The target is the DUF695 domain-containing protein from Niastella yeongjuensis.

Target sequence: MAYLILTSNHSKTNNTKHYVGGQLLTDIRILAICKYEDAPGYYLFYCGADWNEFTDTYHDSIEDAIDQAEFEFANTHSDWIFTRK

Starting minibinder: NVRRFPARSGKGGFLLVLVMEGLEREDMRELVRLVEERVETASLDEIVDTVVDFAARHNAALSVYPDKGAWVLRVRKLPPNQ

Predicted starting complex, target first:
């Protein structure tokens, strides 16, 4: 598992748009990557400041998830915090 | 629950990939029909607007992103408390 707290150094690119409840998400503050035993790939979760999950994307590898995050938020590639869980 | 649509209209044609997770069979069928009706004539923006409305009506999240030469529209049913 890994997570990243977005700061002002992580410029939003607008390359991907996420909608929940018919509304474009504009306040994504935390990204998390999770691997579940019953799925072959990795989930990239898009969260608010309180860790509530708004939505996700799905990737074949953790590297692909990290690349997707960089595609959406510049300068994120080296800022992930990796956990054992 | 992945459906691929070669779109012929709009900005010079594109591949659209519809990914559906957690939807009931009837709801998936409706979404496929909505997209199928539009891929020959509508722009990506118009198709996205249609799917945004669908997602709102069915308590689902939508993500729109380019991937490997295609536009991906991923619709995921949300738990009742989201």
């Amino acid at each position: 598992m890994a997570y990243l707290i977005l700061t002002s150094n992580h410029s939003k690119t607008n390359n991907t748009k996420h909608y929940v409840g018919g509304q474009l998400l504009t306040d994504i503050r935390i990204l998390a990557i999770c691997k579940y035993e019953d799925a072959p790939g990795y989930y990239l979760f898009y969260c608010g400041a309180d860790w509530n999950e708004f939505t996700d994307t799905y990737h074949d590898s953790i590297e692909d998830a990290i690349d997707q995050a960089e595609f959406e938020f510049a300068n994120t590639h080296s800022d992930w915090i990796f956990t054992r869980k | 629950n992945v459906r691929r649509f070669p779109a012929r209209s709009g900005k010079g044609g594109f591949l659209l990939v519809l990914v559906m997770e957690g939807l009931e069979r009837e709801d998936m069928r409706e979404l496929v029909r909505l997209v199928e009706e539009r891929v020959e004539t509508a722009s990506l923006d118009e198709i996205v607007d249609t799917v945004v409305d669908f997602a709102a009506r069915h308590n689902a999240a939508l993500s729109v992103y380019p991937d490997k030469g295609a536009w991906v529209l991923r619709v995921r049913k949300l738990p009742p408390n989201q």

Every structure, gain, loss and unchanged result described here is a computational estimate, not a measurement.

## Mutant 1

A61S alters binder strand 3 and P79K a loop. The starting design has no reliable placement on the target, so the old residues have no assignable contacts. Computed binding goes up, and this becomes the working design. Ser61 hydrogen-bonds to target Thr55, while Lys79 makes no lasting contact. The new hydroxyl is the likelier contributor, though the substitutions are not tested separately.

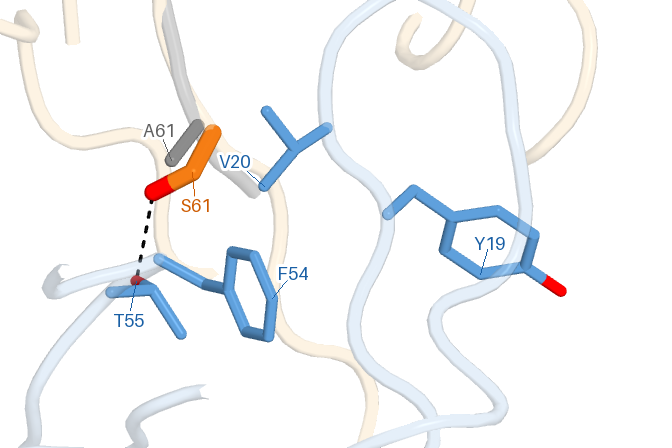
A61S, with the old side chain gray, the new one orange, and target Tyr19, Val20, Phe54 and Thr55 blue. Here and below, any dashes link polar atoms that lie close in one sampled model; a bond that most other predictions lack is treated as absent in the text.

## Mutant 2

R76E reverses a strand 4 charge that forms salt bridges with target Glu53 and Asp56. Q82M replaces a terminal glutamine that grazes Glu53. The result is a predicted loss, and neither is kept. The binder no longer docks reliably, plausibly because Glu76 would face acidic side chains.

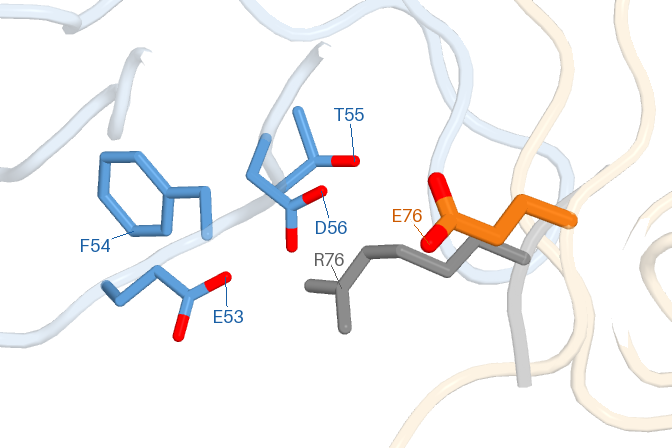
R76E beside target Glu53, Phe54, Thr55 and Asp56.

## Mutant 3

L62I and V64H change strand 3 residues whose backbones pair with target Tyr19 and Lys17, respectively. Both also rest against Tyr19. The calculation strongly disfavors the pair, which is dropped. No dependable complex emerges. Altered branching and a polar ring may fit poorly against the tyrosine, upsetting the strand pairing.

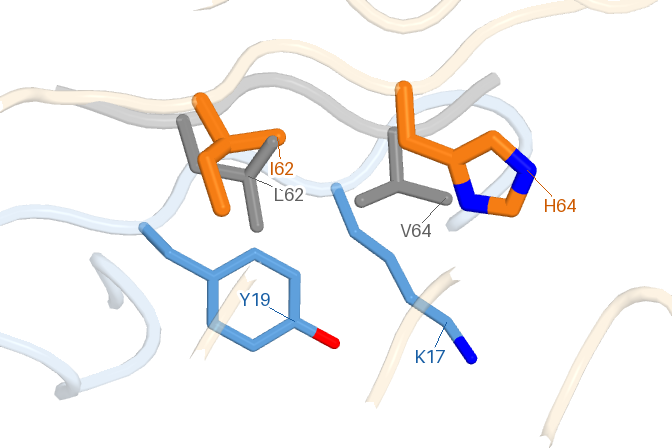
L62I and V64H with target Lys17 and Tyr19.

## Mutant 4

E21L removes a strand 2 carboxylate close to target Asp56. T50I changes a helix 2 residue with no regular target contact. Computed binding rises sharply, and both enter the working design.

Neither new side chain holds onto the target, but binder Ala60 now pairs with the backbone of target Gly21, and binder Ser63 meets His18 and hydrogen-bonds to Thr55. Binder Val48 and Val64 lose their packing against Tyr19, as does Ala56 against Gly21. Relief of charge repulsion is a reasonable explanation, although Ile50 may also contribute.

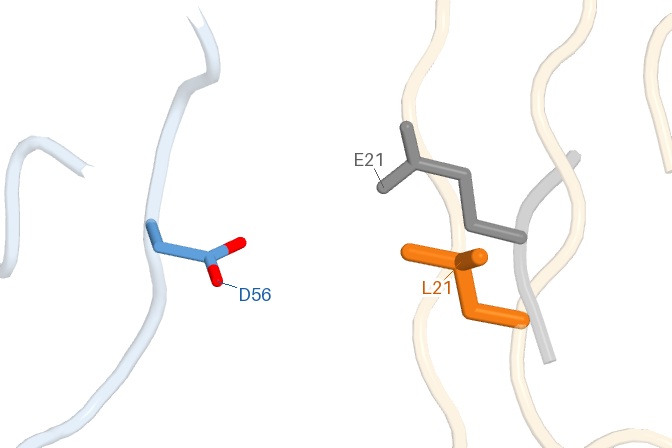
E21L near target Asp56.

## Mutant 5

L62V shortens the strand 3 leucine lying against target Tyr19, and L78E puts a charge on the loop residue covering target Val20. A large predicted loss rules them out. Val62 retains its Tyr19 contacts, but Glu78 only brushes Val20. Binder Ala60, Ser63 and Tyr65 lose their hydrogen bonds to Gly21, Thr55 and Tyr58, respectively, although Tyr65 gains contact with target Thr16. Reduced hydrophobic cover may loosen the whole strand.

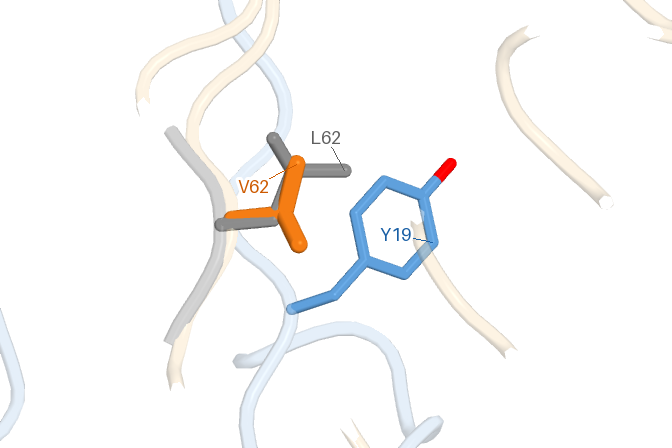
L62V against target Tyr19.

## Mutant 6

S61A removes the hydroxyl bonded to target Thr55, while G13R in a loop and D45E in helix 2 change positions off the interface. This mutant is expected to be a much weaker binder and is discarded. Its placement becomes uncertain, as in the starting design, which also has Ala61. That supports a role for the serine without isolating it.

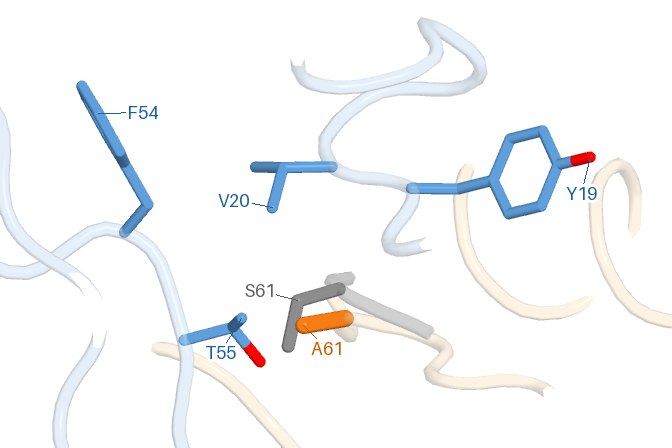
S61A with target Tyr19, Val20, Phe54 and Thr55.

## Mutant 7

V52Y enlarges a helix 2 residue nestled against target Tyr19 and Gly22. R76Y replaces an arginine salt-bridged to target Asp56. Computed binding drops steeply, so the working design stands. No clear binding mode remains. Tyr52 may crowd the interface, and Tyr76 cannot supply the lost positive charge.

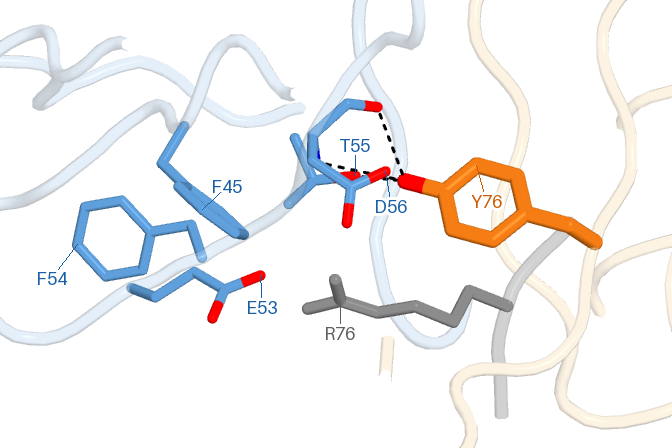
R76Y with target Phe45, Glu53, Phe54, Thr55 and Asp56.

## Mutant 8

V48A trims a helix 2 residue in light contact with target Tyr19, and K68L removes a loop lysine's salt bridge to target Asp60. The combination is heavily disfavored by the calculation and set aside. The binder cannot be placed with confidence, perhaps because it loses the charge pair, some helix packing, or both.

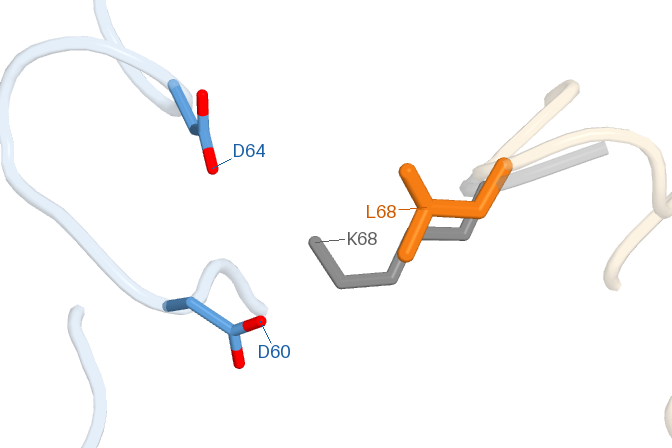
K68L, overlaid on the working design's pose, with target Asp60 and Asp64.

## Mutant 9

A60L and S61N enlarge neighbors on strand 3: Ala60 pairs with the backbone of target Gly21, and Ser61 bonds to target Thr55. The predicted loss is large, and neither carries forward. Docking is unresolved. Larger side chains may prevent the close approach that backbone hydrogen bonds require.

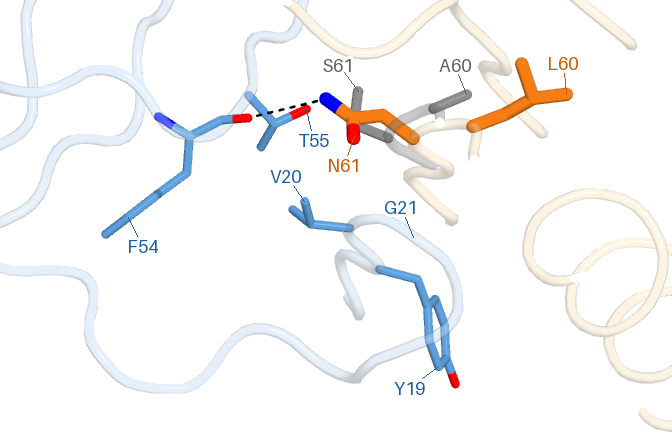
A60L and S61N with target Tyr19, Val20, Gly21, Phe54 and Thr55.

## Mutant 10

L62F changes the leucine on target Tyr19. Y65F takes the hydroxyl from a strand 3 tyrosine that lies against target Thr57, His59 and Gln68 and hydrogen-bonds to the Tyr58 backbone. Computed binding goes down markedly, and both are dropped. With no trustworthy complex to inspect, excess bulk at 62 and a missing hydrogen bond at 65 are both possible causes.

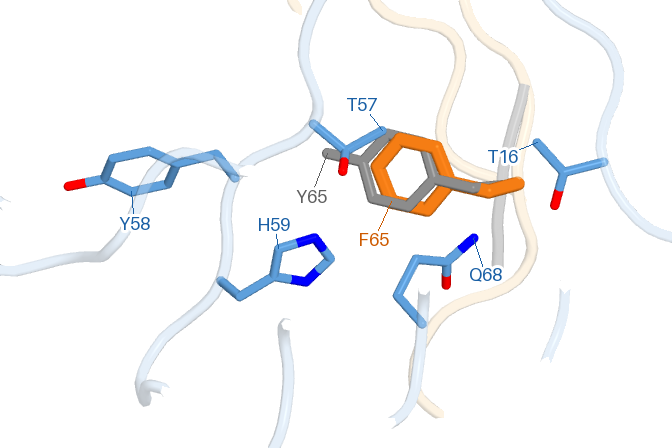
Y65F, overlaid on the working design's pose, with target Thr16, Thr57, Tyr58, His59 and Gln68.

## Mutant 11

V64W enlarges the strand 3 residue paired with target Lys17. R74A removes a strand 4 side chain that leans on target Asp56 and forms a salt bridge with it. A much weaker binder is expected, and the working design stays. The mutant finds no settled position. Tryptophan may obstruct strand pairing, while alanine would leave Asp56 less well compensated.

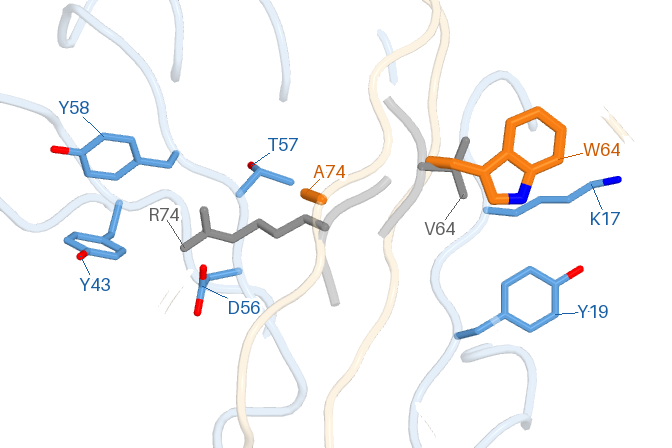
V64W and R74A with target residues including Lys17, Tyr19 and Asp56.

## Mutant 12

L15E in a loop and V72I in strand 4 replace residues without persistent target contacts. The calculation favors this mutant, which becomes the working design. The new residues also stay clear of the target, so contacts do not explain the gain.

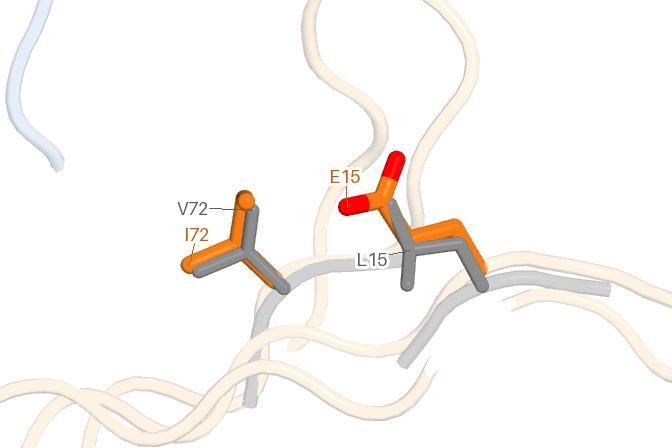
L15E and V72I, with no target residue near enough to draw.

## Mutant 13

E40G changes a loop residue off the interface, and P66Q replaces a strand 3 proline resting on target Phe71. There is a predicted gain, and both are kept. Gln66 only skims target Gln68, binder Tyr65 loses its packing there, and binder Asp67 approaches the like-charged target Asp60. These changes do not account for the gain. Removing proline may let the strand adopt a better shape.

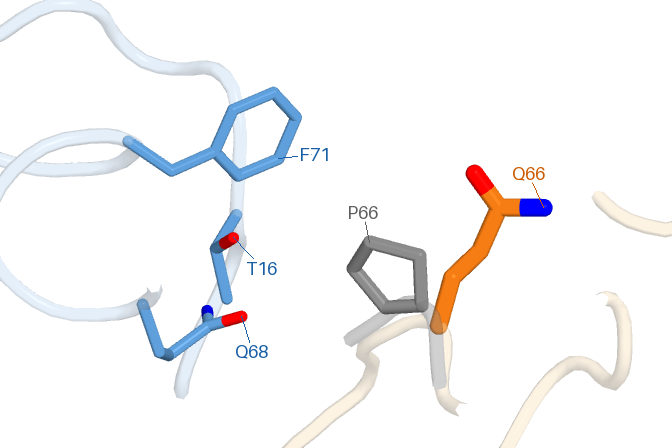
P66Q with target Thr16, Gln68 and Phe71.

## Mutant 14

G13P and V39A in loops, with M28K in helix 1, alter residues that do not consistently meet the target. Computed binding is essentially unchanged, and none is adopted. The replacements make no lasting contacts either, which fits a neutral result.

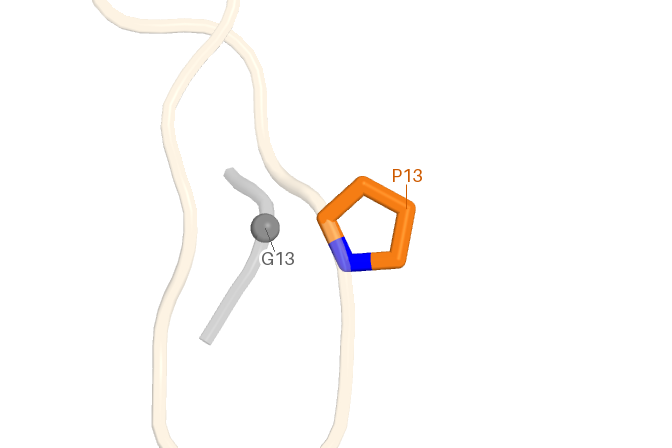
G13P, with no target residue within drawing range.

## Mutant 15

V2I in strand 1, R25E in helix 1 and N59R in a loop change positions with no stable target partner. Computed binding goes up, and all three join the working design. None forms a lasting contact, leaving the reason unclear.

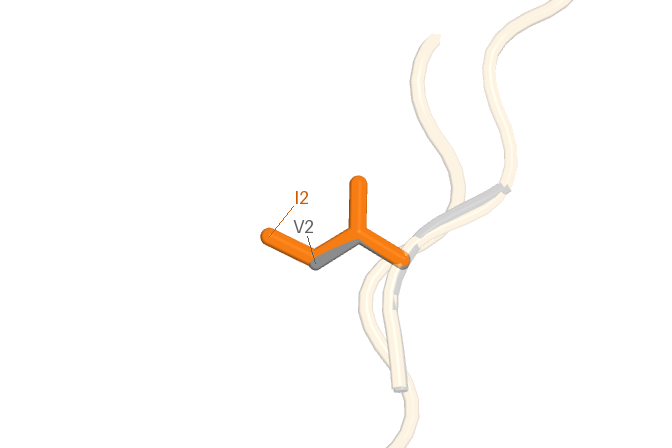
V2I, with no target residue close enough to show.

## Mutant 16

A60Y and L62I change the strand 3 residues paired with target Gly21 and Tyr19, and L78R replaces the loop leucine on target Val20. The calculation strongly disfavors the set, and it is not kept. No convincing complex forms. Bulk at 60, different branching at 62 and charge against a nonpolar patch could each be responsible.

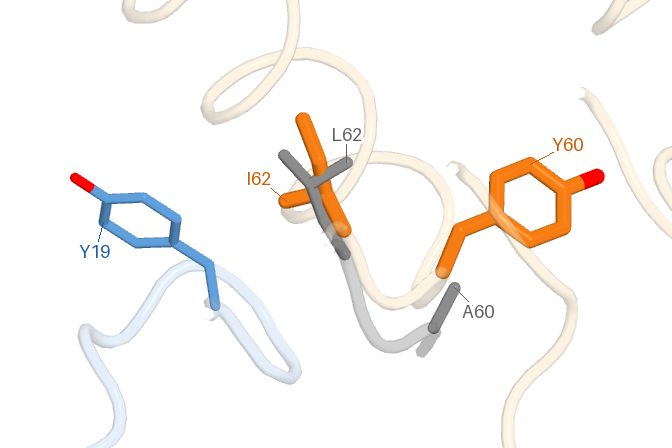
L62I and A60Y with target Tyr19.

## The resulting design

Mutant 15 is the best overall, with a confidently modelled interface and a large predicted gain over the start. It carries V2I, L15E, E21L, R25E, E40G, T50I, N59R, A61S, P66Q, V72I and P79K.

Final sequence: NIRRFPARSGKGGFELVLVMLGLEEEDMRELVRLVEERVGTASLDEIVDIVVDFAARHRASLSVYQDKGAWILRVRKLKPNQ

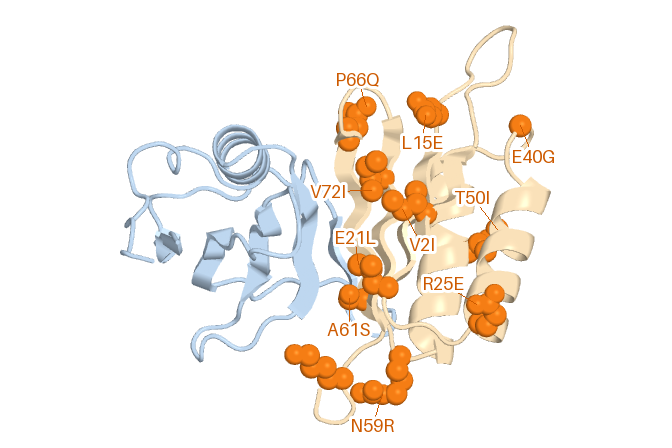
The final complex, with the target pale blue, the binder pale orange, and side chains that differ from the start as orange spheres.

## What the predictions favor

The predictions favor a binder strand that pairs with the target's backbone, joining binder Ala60, Leu62 and Val64 to target Gly21, Tyr19 and Lys17. Small residues appear to suit 60 and 61, leucine 62 and valine 64. Hydroxyl-bearing residues add hydrogen bonds: binder Ser61 to Thr55, Ser63 to His18 and Thr55, and Tyr65 to the Tyr58 backbone.

Around this strand, aliphatic side chains cover nonpolar surface, with binder Val52 and Leu62 on target Tyr19 and binder Leu78 on Val20. Positive charges meet the target's acids, with binder Arg74 and Arg76 at Asp56 and binder Lys68 at Asp60.

Because every mutant combines substitutions, preferences at single positions remain inferences. Taken together, the calculations argue against acidic side chains near target Asp56, removing the salt bridges, charging binder position 78, adding bulk at 52, 60 or 64, and replacing Leu62, even with another hydrophobic residue.